# Mutating a nanobody against Spith_1087

The surface this nanobody covers on Spith_1087, a UPF0102 protein from Spirochaetaceae, centres on a strand that mixes charged and hydrophobic side chains. A helix flanks it on one side, and loops bearing phenylalanines lie on the other.

Target sequence: MNRRAQGARGEEQAVSYLLAEGYRILERNFTGSAGEVDIIAVRGRTLVFVEVKSWKGFGMSDLEYALSPRKKERIVRTAREFLLRGGFDEERFDIRFDVVFIGRSGEVRHIPAAFDGTEDGTDCSGD

Starting nanobody: DVQLQASGGGSVQAGGSLRLSCVASQNSISNYVLGWYRQVPGSQRERVALIVDDLATYAGSVEGRFTISRDNAKNSIYLQMNNLKPEDSAVYYCRALSRYDYWGQGTQVTVSS

The two are predicted to dock like this:
């Protein structure tokens, strides 16, 4: 319960930040078959899939520590599902994956294009 | 806060048309992402149409037959539904999303063959 309430407060702060930056919110907590995306937003012709993270309290903001390759893969697969269901034409929209860090006092650090839509994994052979 | 009141549902024969309306009160919806969703009992609510500013998107099953629009002066959202099919029968809900997520109460659409 308290972890969900704390996460919801962080997501509300991220939403407020994105709105102030000119984004519009298309969906919150979108759940697909592969996972979930915290916030789906749009500004102009850019669709942004946002993961919200709290800072760890150590002053570190290393993106590599924030998201595992498996988490990135689930976000990308979930985003593709959203696009297919909703009639968003990928030829008309640029797709971007962002991270928003929220600090204890509501500080916001927005990392646009934090990762691309290519799967990162231990198997890079491709055969 | 925003309160949404949906109307315009009813019964119609296949091939017919209906126009759904959703009137917002309390606050302006001009800065919201607006949409129409539908649900049949036992299924998940599915997105039918969204409008962001003047850009509209549609589920593939309704594209070419349905048109979402907004009238900011009347604080209203519309869904024009043409060439209705029995598969379009559902409760239709309007939605306004910005900081908070608001839903209308739903309006029933029933299409007979």
């Amino acid at each position: 319960m308290n972890r969900r309430a704390q996460g919801a407060r962080g997501e509300e702060q991220a939403v407020s930040y994105l709105l102030a930056e000119g984004y519009r919110i298309l969906e919150r907590n979108f759940t697909g078959s592969a996972g979930e995306v915290d916030i789906i937003a749009v500004r102009g012709r850019t669709l942004v899939f946002v993961e919200v993270k709290s800072w760890k309290g150590f002053g570190m903001s290393d993106l590599e520590y924030a998201l595992s390759p498996r988490k990135k893969e689930r976000i990308v697969r979930t985003a593709r599902e959203f696009l297919l269901r909703g009639g968003f034409d990928e030829e008309r929209f640029d797709i971007r994956f962002d991270v928003v860090f929220i600090g204890r006092s509501g500080e916001v650090r927005h990392i646009p294009a934090a990762f691309d839509g290519t799967e990162d994994g231990t198997d890079c052979s491709g055969d | 806060d925003v309160q949404l009141q949906a109307s315009g549902g009813g019964s119609v024969q296949a091939g017919g048309s209906l126009r759904l309306s959703c009137v917002a009160s309390q606050n302006s919806i001009s800065n919201y992402v607006l949409g129409w969703y539908r649900q049949v009992p036992g299924s998940q609510r599915e997105r039918v149409a969204l409008i962001v500013d003047d850009l509209a998107t549609y589920a593939g099953s309704v594209e070419g037959r349905f048109t979402i629009s907004r009238d900011n002066a009347k604080n209203s959202i519309y869904l024009q539904m043409n060439n209705l099919k029995p598969e379009d029968s559902a409760v239709y809900y309007c939605r306004a999303l910005s900081r908070y997520d608001y839903w209308g109460q739903g309006t029933q659409v029933t299409v007979s063959s």

Numbering is sequential along each chain, with no antibody scheme applied. All structures and binding effects here are computed, and confirming them would take experiments.

The target strand runs from Arg24 to Arg28. The binder's CDR3 reaches this strand and the helix, while CDR2 meets Arg24, Phe88 and Phe93. Each trial mutates the best design so far, called the parent. Mutated residues always belong to the binder, and the residues they touch belong to the target.

## Trial 1: L97I and S98R

In CDR3, Leu97 lies along Ile25, Leu26 and Glu27, while Ser98 grazes Val15, Leu19 and Ile25. The pair is expected to weaken binding, so the parent stays. Arg98 forms a backbone hydrogen bond with Ile25, but Ile97 holds only Leu26. Thinner coverage of the strand may be the cost.

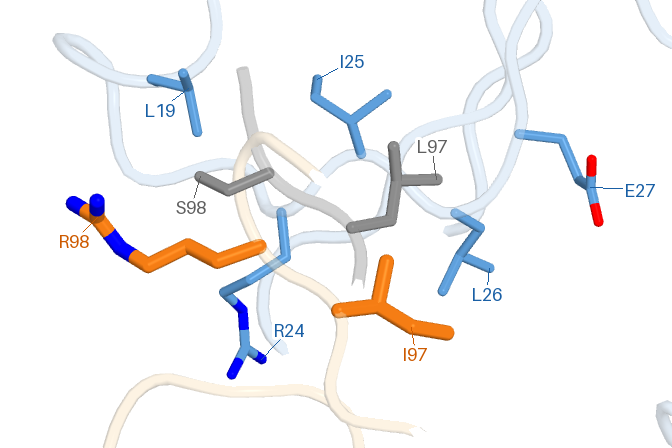
L97I and S98R beside target Leu19 and Arg24 to Glu27, with old side chains gray, new ones orange and target residues blue. Here and below, any dashes link polar atoms that lie close in one sampled model; only those that persist from model to model count as bonds in the text.

## Trial 2: V33M, L55W and L97F

Val33 in CDR1 rests on Arg24, Ile25 and Leu26, Leu55 in CDR2 on Phe93, and Leu97 on the strand. With these mutations, the nanobody is predicted to bind far less strongly. No reliable binding pose emerges. All the replacements are larger, so crowding is plausible.

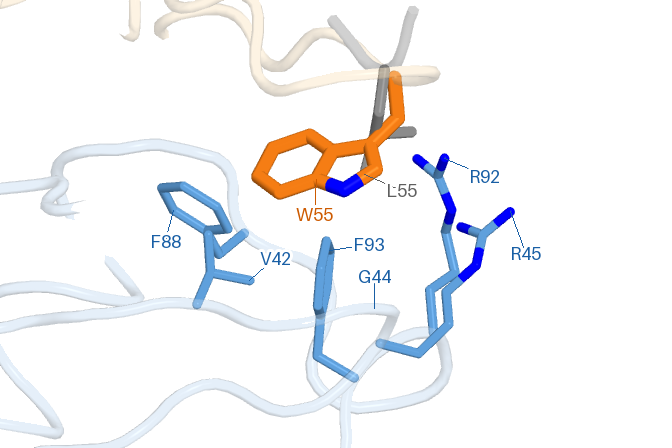
L55W, laid onto the parent's pose, near target Val42, Phe88, Arg92 and Phe93.

## Trial 3: L55I, Y58F and R95K

Leu55 contacts Phe93, Tyr58 in CDR2 brushes Gly86 and Gly87, and Arg95 in CDR3 forms a salt bridge with Glu27. Predicted affinity after these mutations is sharply reduced. The binder's placement becomes uncertain despite the conservative chemistry. Lysine keeps the charge but may lack the reach and hydrogen-bonding geometry of arginine.

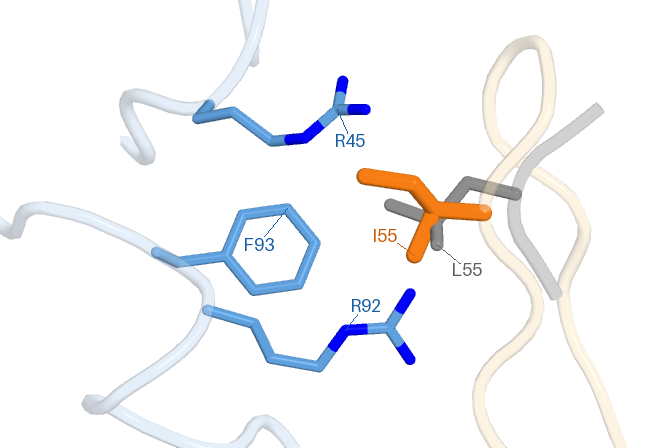
L55I near target Arg45, Arg92 and Phe93.

## Trial 4: D53N and L55A

Asp53 in CDR2 pairs with the charge of Arg24, and Leu55 leans on Phe93. As a result of these mutations, computed affinity falls steeply. Again the complex has no dependable arrangement. Asparagine removes the charge and alanine most of a hydrophobic side chain, and either loss could be responsible.

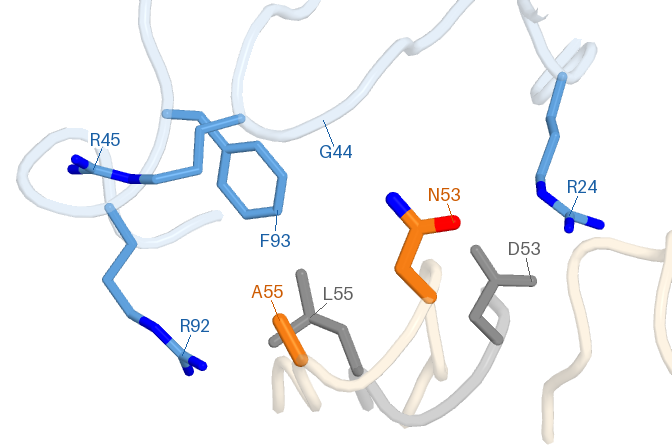
D53N and L55A near target Arg24, Arg45 and Phe93.

## Trial 5: T57V, L97Q and R99L

Thr57 in CDR2 sits on Phe88, and Leu97 on the strand. Arg99 in CDR3 hydrogen-bonds to Ser16 and, through its backbone, to Arg28. This set is expected to leave binding about as is, and the parent is kept. Val57 covers Gly87 and Phe88, Leu99 finds Val15, and Gln97 retains only Ile25. Gains and losses may cancel.

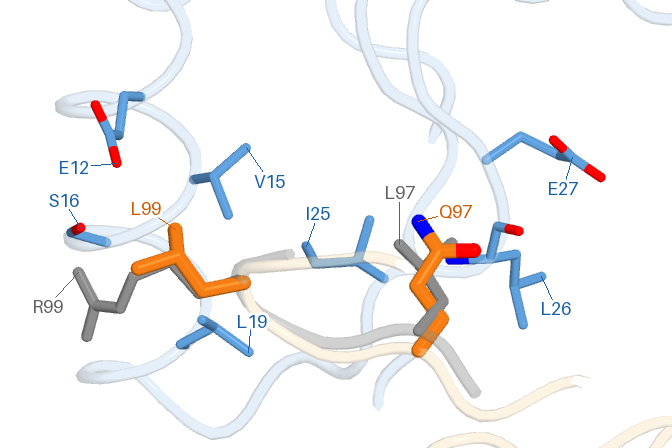
R99L and L97Q with target Glu12, Val15, Ser16, Leu19 and Ile25 to Glu27.

## Trial 6: A56T, T57V and R99L

Ala56 in CDR2 has no steady contact, Thr57 touches Phe88, and Arg99 engages Ser16 and Arg28. So mutated, the nanobody is predicted to bind more strongly, and it becomes the parent.

Thr56 only skims Arg92, while Val57 spreads over Gly87 and Phe88. Leu99 settles on Val15 and keeps the backbone bond to Arg28, and the binder's Tyr100 gains a hydrogen bond to Glu12. Hydrophobic side chains seem to suit both patches. Compared with trial 5, keeping Leu97 may let that benefit show, though Thr56 could also contribute.

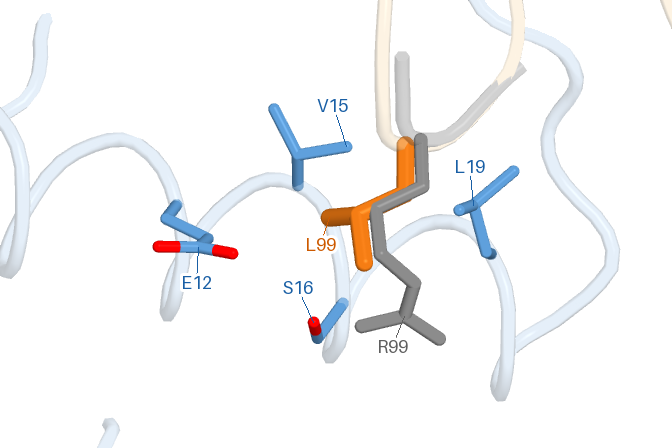
R99L beside target Glu12, Val15, Ser16 and Leu19.

## Trial 7: N31S and L97F

Asn31 in CDR1 now only grazes Arg24, while Leu97 still spans Ile25 to Glu27. Modelled affinity after this pair is greatly reduced. Ser31 changes little, and Phe97 extends to Arg28, but the binder's Val33 loses Ile25 and its Leu50 loses Phe88. The bulky ring may shift the nanobody at the expense of packing elsewhere.

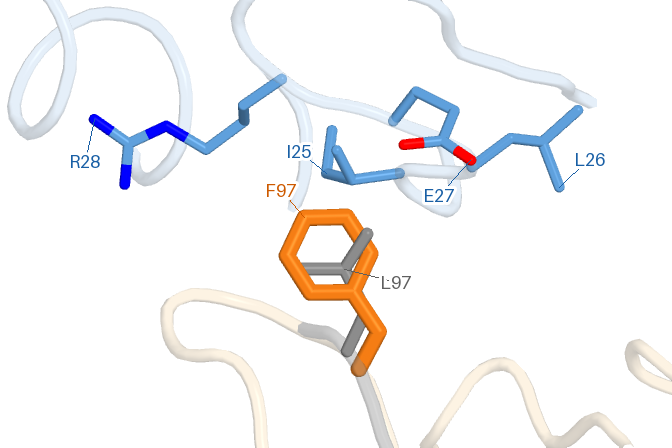
L97F against target Ile25 to Arg28.

## Trial 8: V52W and L97V

Val52 in CDR2 touches Arg24, and Leu97 lines the strand. With both replaced, predicted affinity roughly holds, and the parent stays. Trp52 reaches Arg24, Leu26, Val42, Phe88 and Phe93, so there is room for a large ring. However, Val97 keeps only Ile25 and the binder's Leu55 leaves Phe93, which may offset the gain.

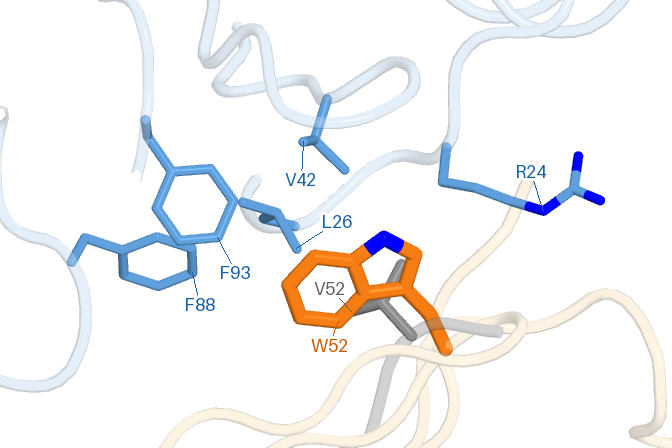
V52W among target Arg24, Leu26, Val42, Phe88 and Phe93.

## Trial 9: L97Q and D101V

Leu97 covers Ile25 to Glu27, whereas Asp101 in CDR3 has no steady partner. These mutations are expected to weaken binding. Val101 finds no partner either, and Gln97 touches just Ile25. As in trial 5, a polar amide seems a poor substitute for leucine's packing.

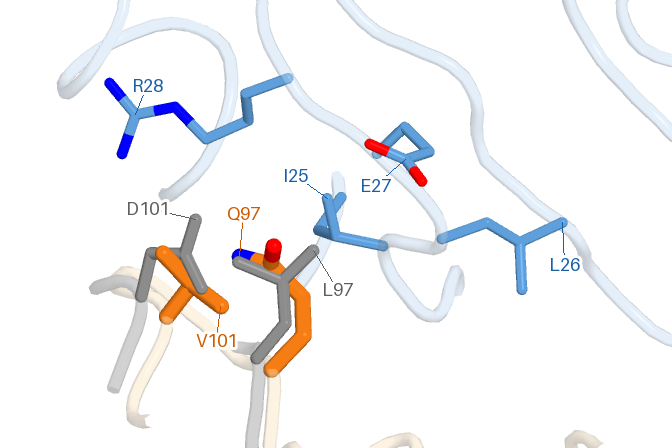
L97Q and D101V near target Ile25 to Arg28.

## Trial 10: V57T, L97T and L99R

Val57 lies on Gly87 and Phe88, Leu97 on the strand, and Leu99 on Val15. With threonine at 97 and the starting residues back at 57 and 99, the nanobody is predicted to bind less strongly. Arg99 forms a salt bridge with Glu12, but the binder's Tyr100 loses that partner, and Thr97 hardly meets the strand. The new charge pair apparently cannot repay those losses.

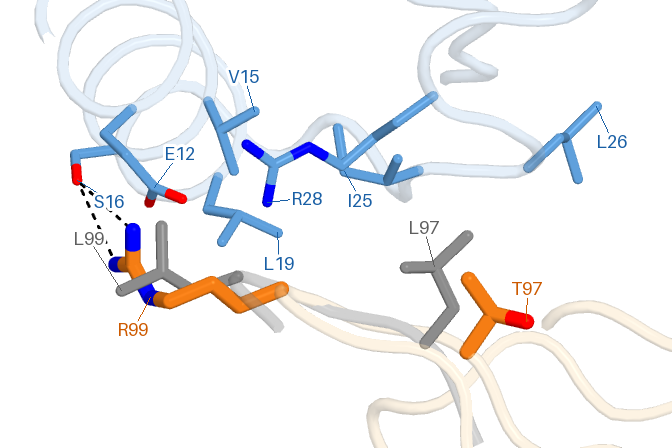
L99R and L97T with target Glu12, Val15, Ser16, Leu19, Ile25 and Leu26.

## Trial 11: V57I and L97V

Val57 rests on Gly87 and Phe88, and Leu97 on Ile25 to Glu27. Computed affinity after this pair is essentially unchanged, so neither is kept. Ile57 makes the same contacts as valine. Val97 holds only Ile25, perhaps compensated by a new hydrogen bond from the binder's Arg95 to the Leu26 backbone.

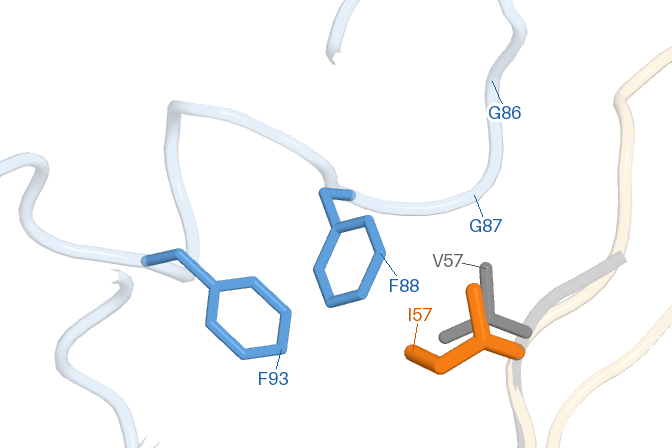
V57I beside target Gly86, Gly87, Phe88 and Phe93.

## Trial 12: V33T and L97I

Val33 covers Arg24 to Leu26, overlapping Leu97 on the strand. Following these mutations, predicted affinity stays about level, and the parent remains. Thr33 hydrogen-bonds to the Ile25 backbone and still touches Leu26, while Ile97 meets Ile25, Glu27 and Arg28. This looks like an even exchange of contacts.

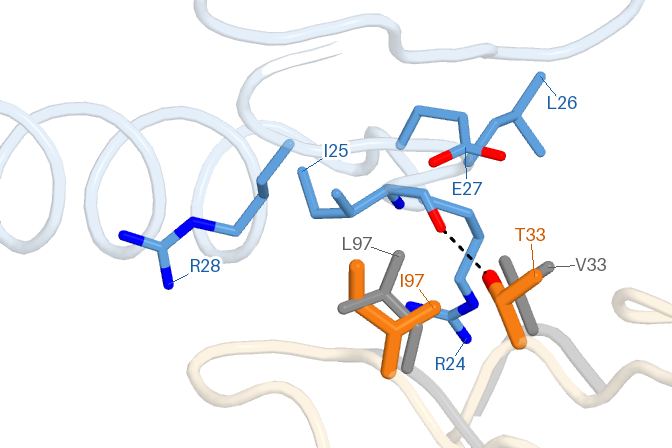
L97I and V33T along target Arg24 to Arg28.

## Trial 13: S28T and S98K

The binder's Ser28, in CDR1, has no steady contact, and Ser98 brushes Val15, Leu19 and Ile25. The pair is expected to leave binding much as it is, and is not carried forward. Thr28 stays unengaged. Lys98 lies against Leu19, probably through its hydrocarbon stem, with no evident benefit.

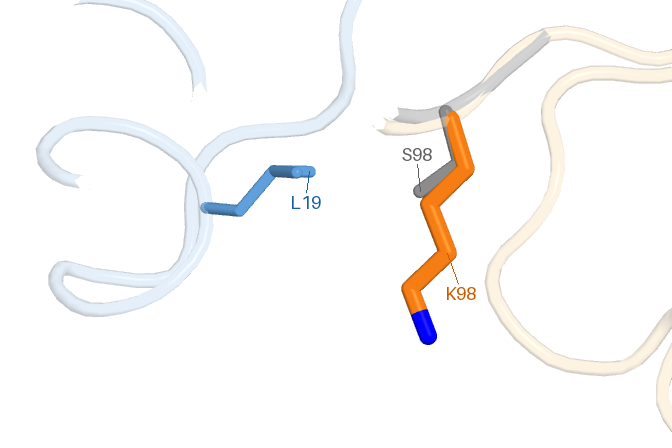
S98K beside target Leu19.

## Trial 14: V52T and A59G

Val52 touches Arg24, and Ala59 in CDR2 grazes Arg85. Carrying these mutations, the nanobody is predicted to bind about as strongly, so the parent stays. Neither new residue makes steady contact, suggesting that the old contacts contribute little.

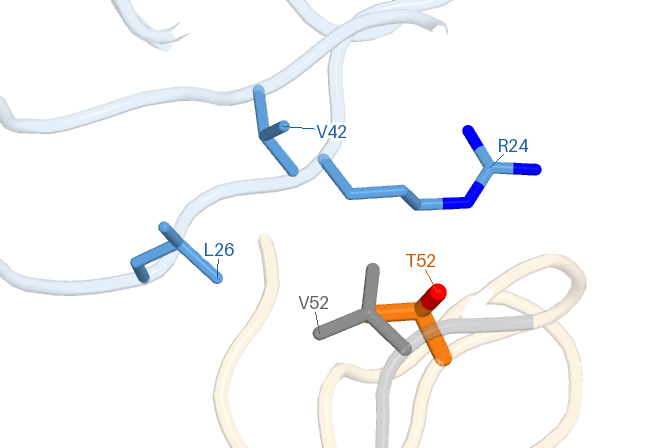
V52T near target Arg24, Leu26 and Val42.

## Trial 15: L50M, V52Q and L97V

Leu50 in CDR2 sits against Phe88, Val52 against Arg24, and Leu97 along the strand. Predicted affinity after these mutations is much lower. No convincing pose is found. Since Val97 is tolerated in trials 8 and 11, suspicion falls on the flexible methionine or the polar glutamine beside a hydrophobic patch.

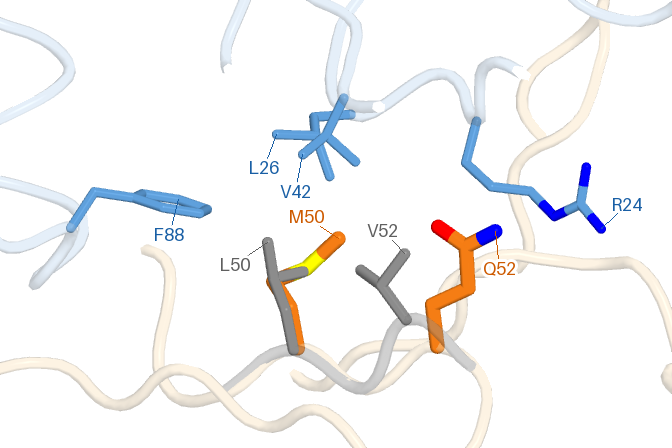
V52Q and L50M, laid onto the parent's pose, near target Arg24, Leu26, Val42 and Phe88.

## Trial 16: L50K, R95K and S98G

Leu50 contacts Phe88, Arg95 pairs with Glu27, and Ser98 lightly touches the helix and Ile25. As a result of this set, computed affinity drops heavily. The binder has no well-defined placement. A charge facing Phe88, an altered salt bridge and a looser CDR3 could each contribute.

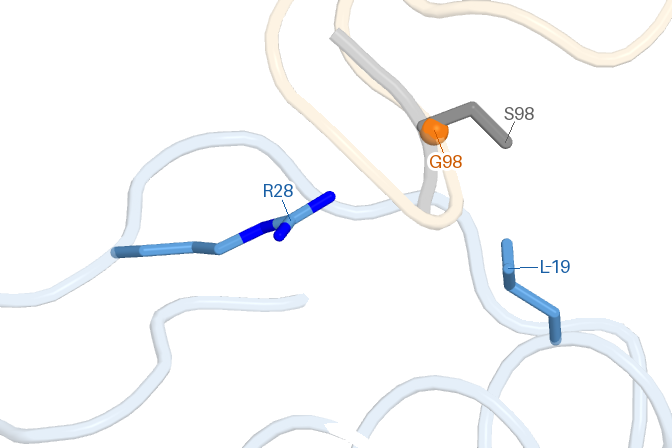
S98G near target Leu19 and Arg28.

## Trial 17: L97I and D101V

Leu97 spans Ile25 to Glu27, and Asp101 has no steady contact. Together the mutations are expected to improve binding, and this design becomes the parent.

Ile97 rests on Ile25 and Glu27, and Val101 just reaches Arg28. The binder's Arg95 adds a hydrogen bond to the Leu26 backbone and its Val52 picks up Leu26, although Val33 lets go of Ile25 and Leu26. Removing a negative charge from the loop facing Glu27 may help. Yet neither mutation brings a gain with its earlier partners, and the contacts do not clearly explain this one.

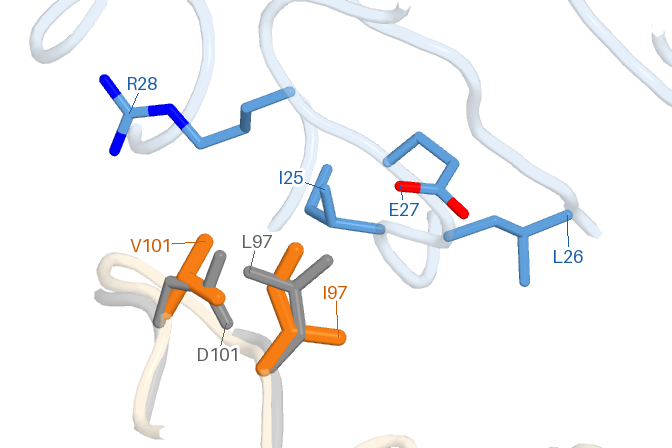
L97I and D101V beside target Ile25 to Arg28.

## Trial 18: D53E, L55W and I97K

Asp53 forms its salt bridge with Arg24, Leu55 touches Phe93, and Ile97 touches Ile25 and Glu27. With these mutations, the nanobody is predicted to bind far less strongly. The modelled pose is no longer trustworthy. A longer acid, a bulkier ring and a charge beside Ile25 are all possible causes.

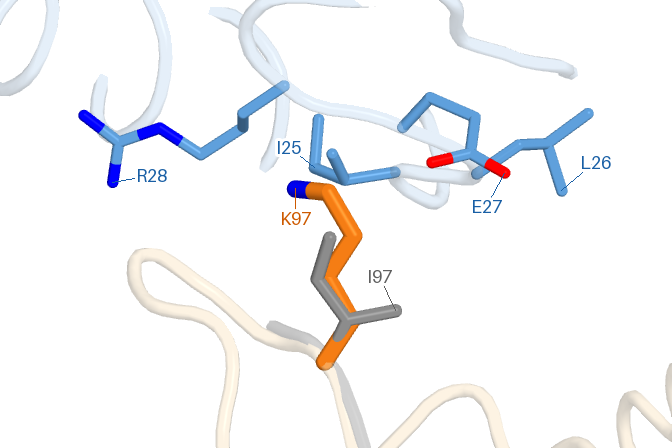
I97K, laid onto the parent's pose, near target Ile25 to Arg28.

## The resulting design

The best design comes from trial 17 and carries A56T, T57V, L97I, R99L and D101V. It is predicted to bind far better than the starting nanobody, with a confidently modelled interface.

Final nanobody: DVQLQASGGGSVQAGGSLRLSCVASQNSISNYVLGWYRQVPGSQRERVALIVDDLTVYAGSVEGRFTISRDNAKNSIYLQMNNLKPEDSAVYYCRAISLYVYWGQGTQVTVSS

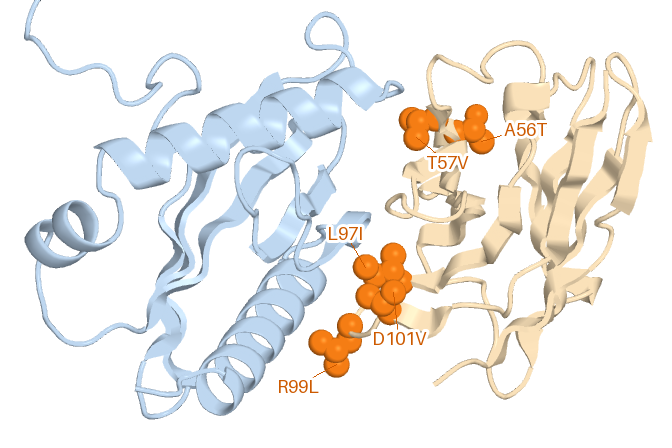
The final complex, with the target pale blue, the binder pale orange and side chains that differ from the start as orange spheres.

## What this target wants

Along the target strand, the predictions favor complementary charges around a hydrophobic centre. The binder's Asp53 pairs with Arg24, its Arg95 pairs with Glu27, and a branched aliphatic residue at 97 lies on the strand. Isoleucine does best there when accompanied by Val101.

Around the target's Phe88 and Phe93, they favor binder Leu50, Leu55 and valine or isoleucine at 57, with the backbone at 58 and 60 hydrogen-bonding to the target's loop. At the helix, they favor binder Leu99 against Val15 and Tyr100 bonded to Glu12. Binder position 52 is more forgiving, accepting threonine or tryptophan.

The predictions argue against aromatic, charged or polar residues at 97, and against disturbing binder positions 50, 53, 55 and 95. Every variant that changes one of those four loses its pose, even with conservative swaps. Because mutations always come in groups, these preferences remain inferences about each position.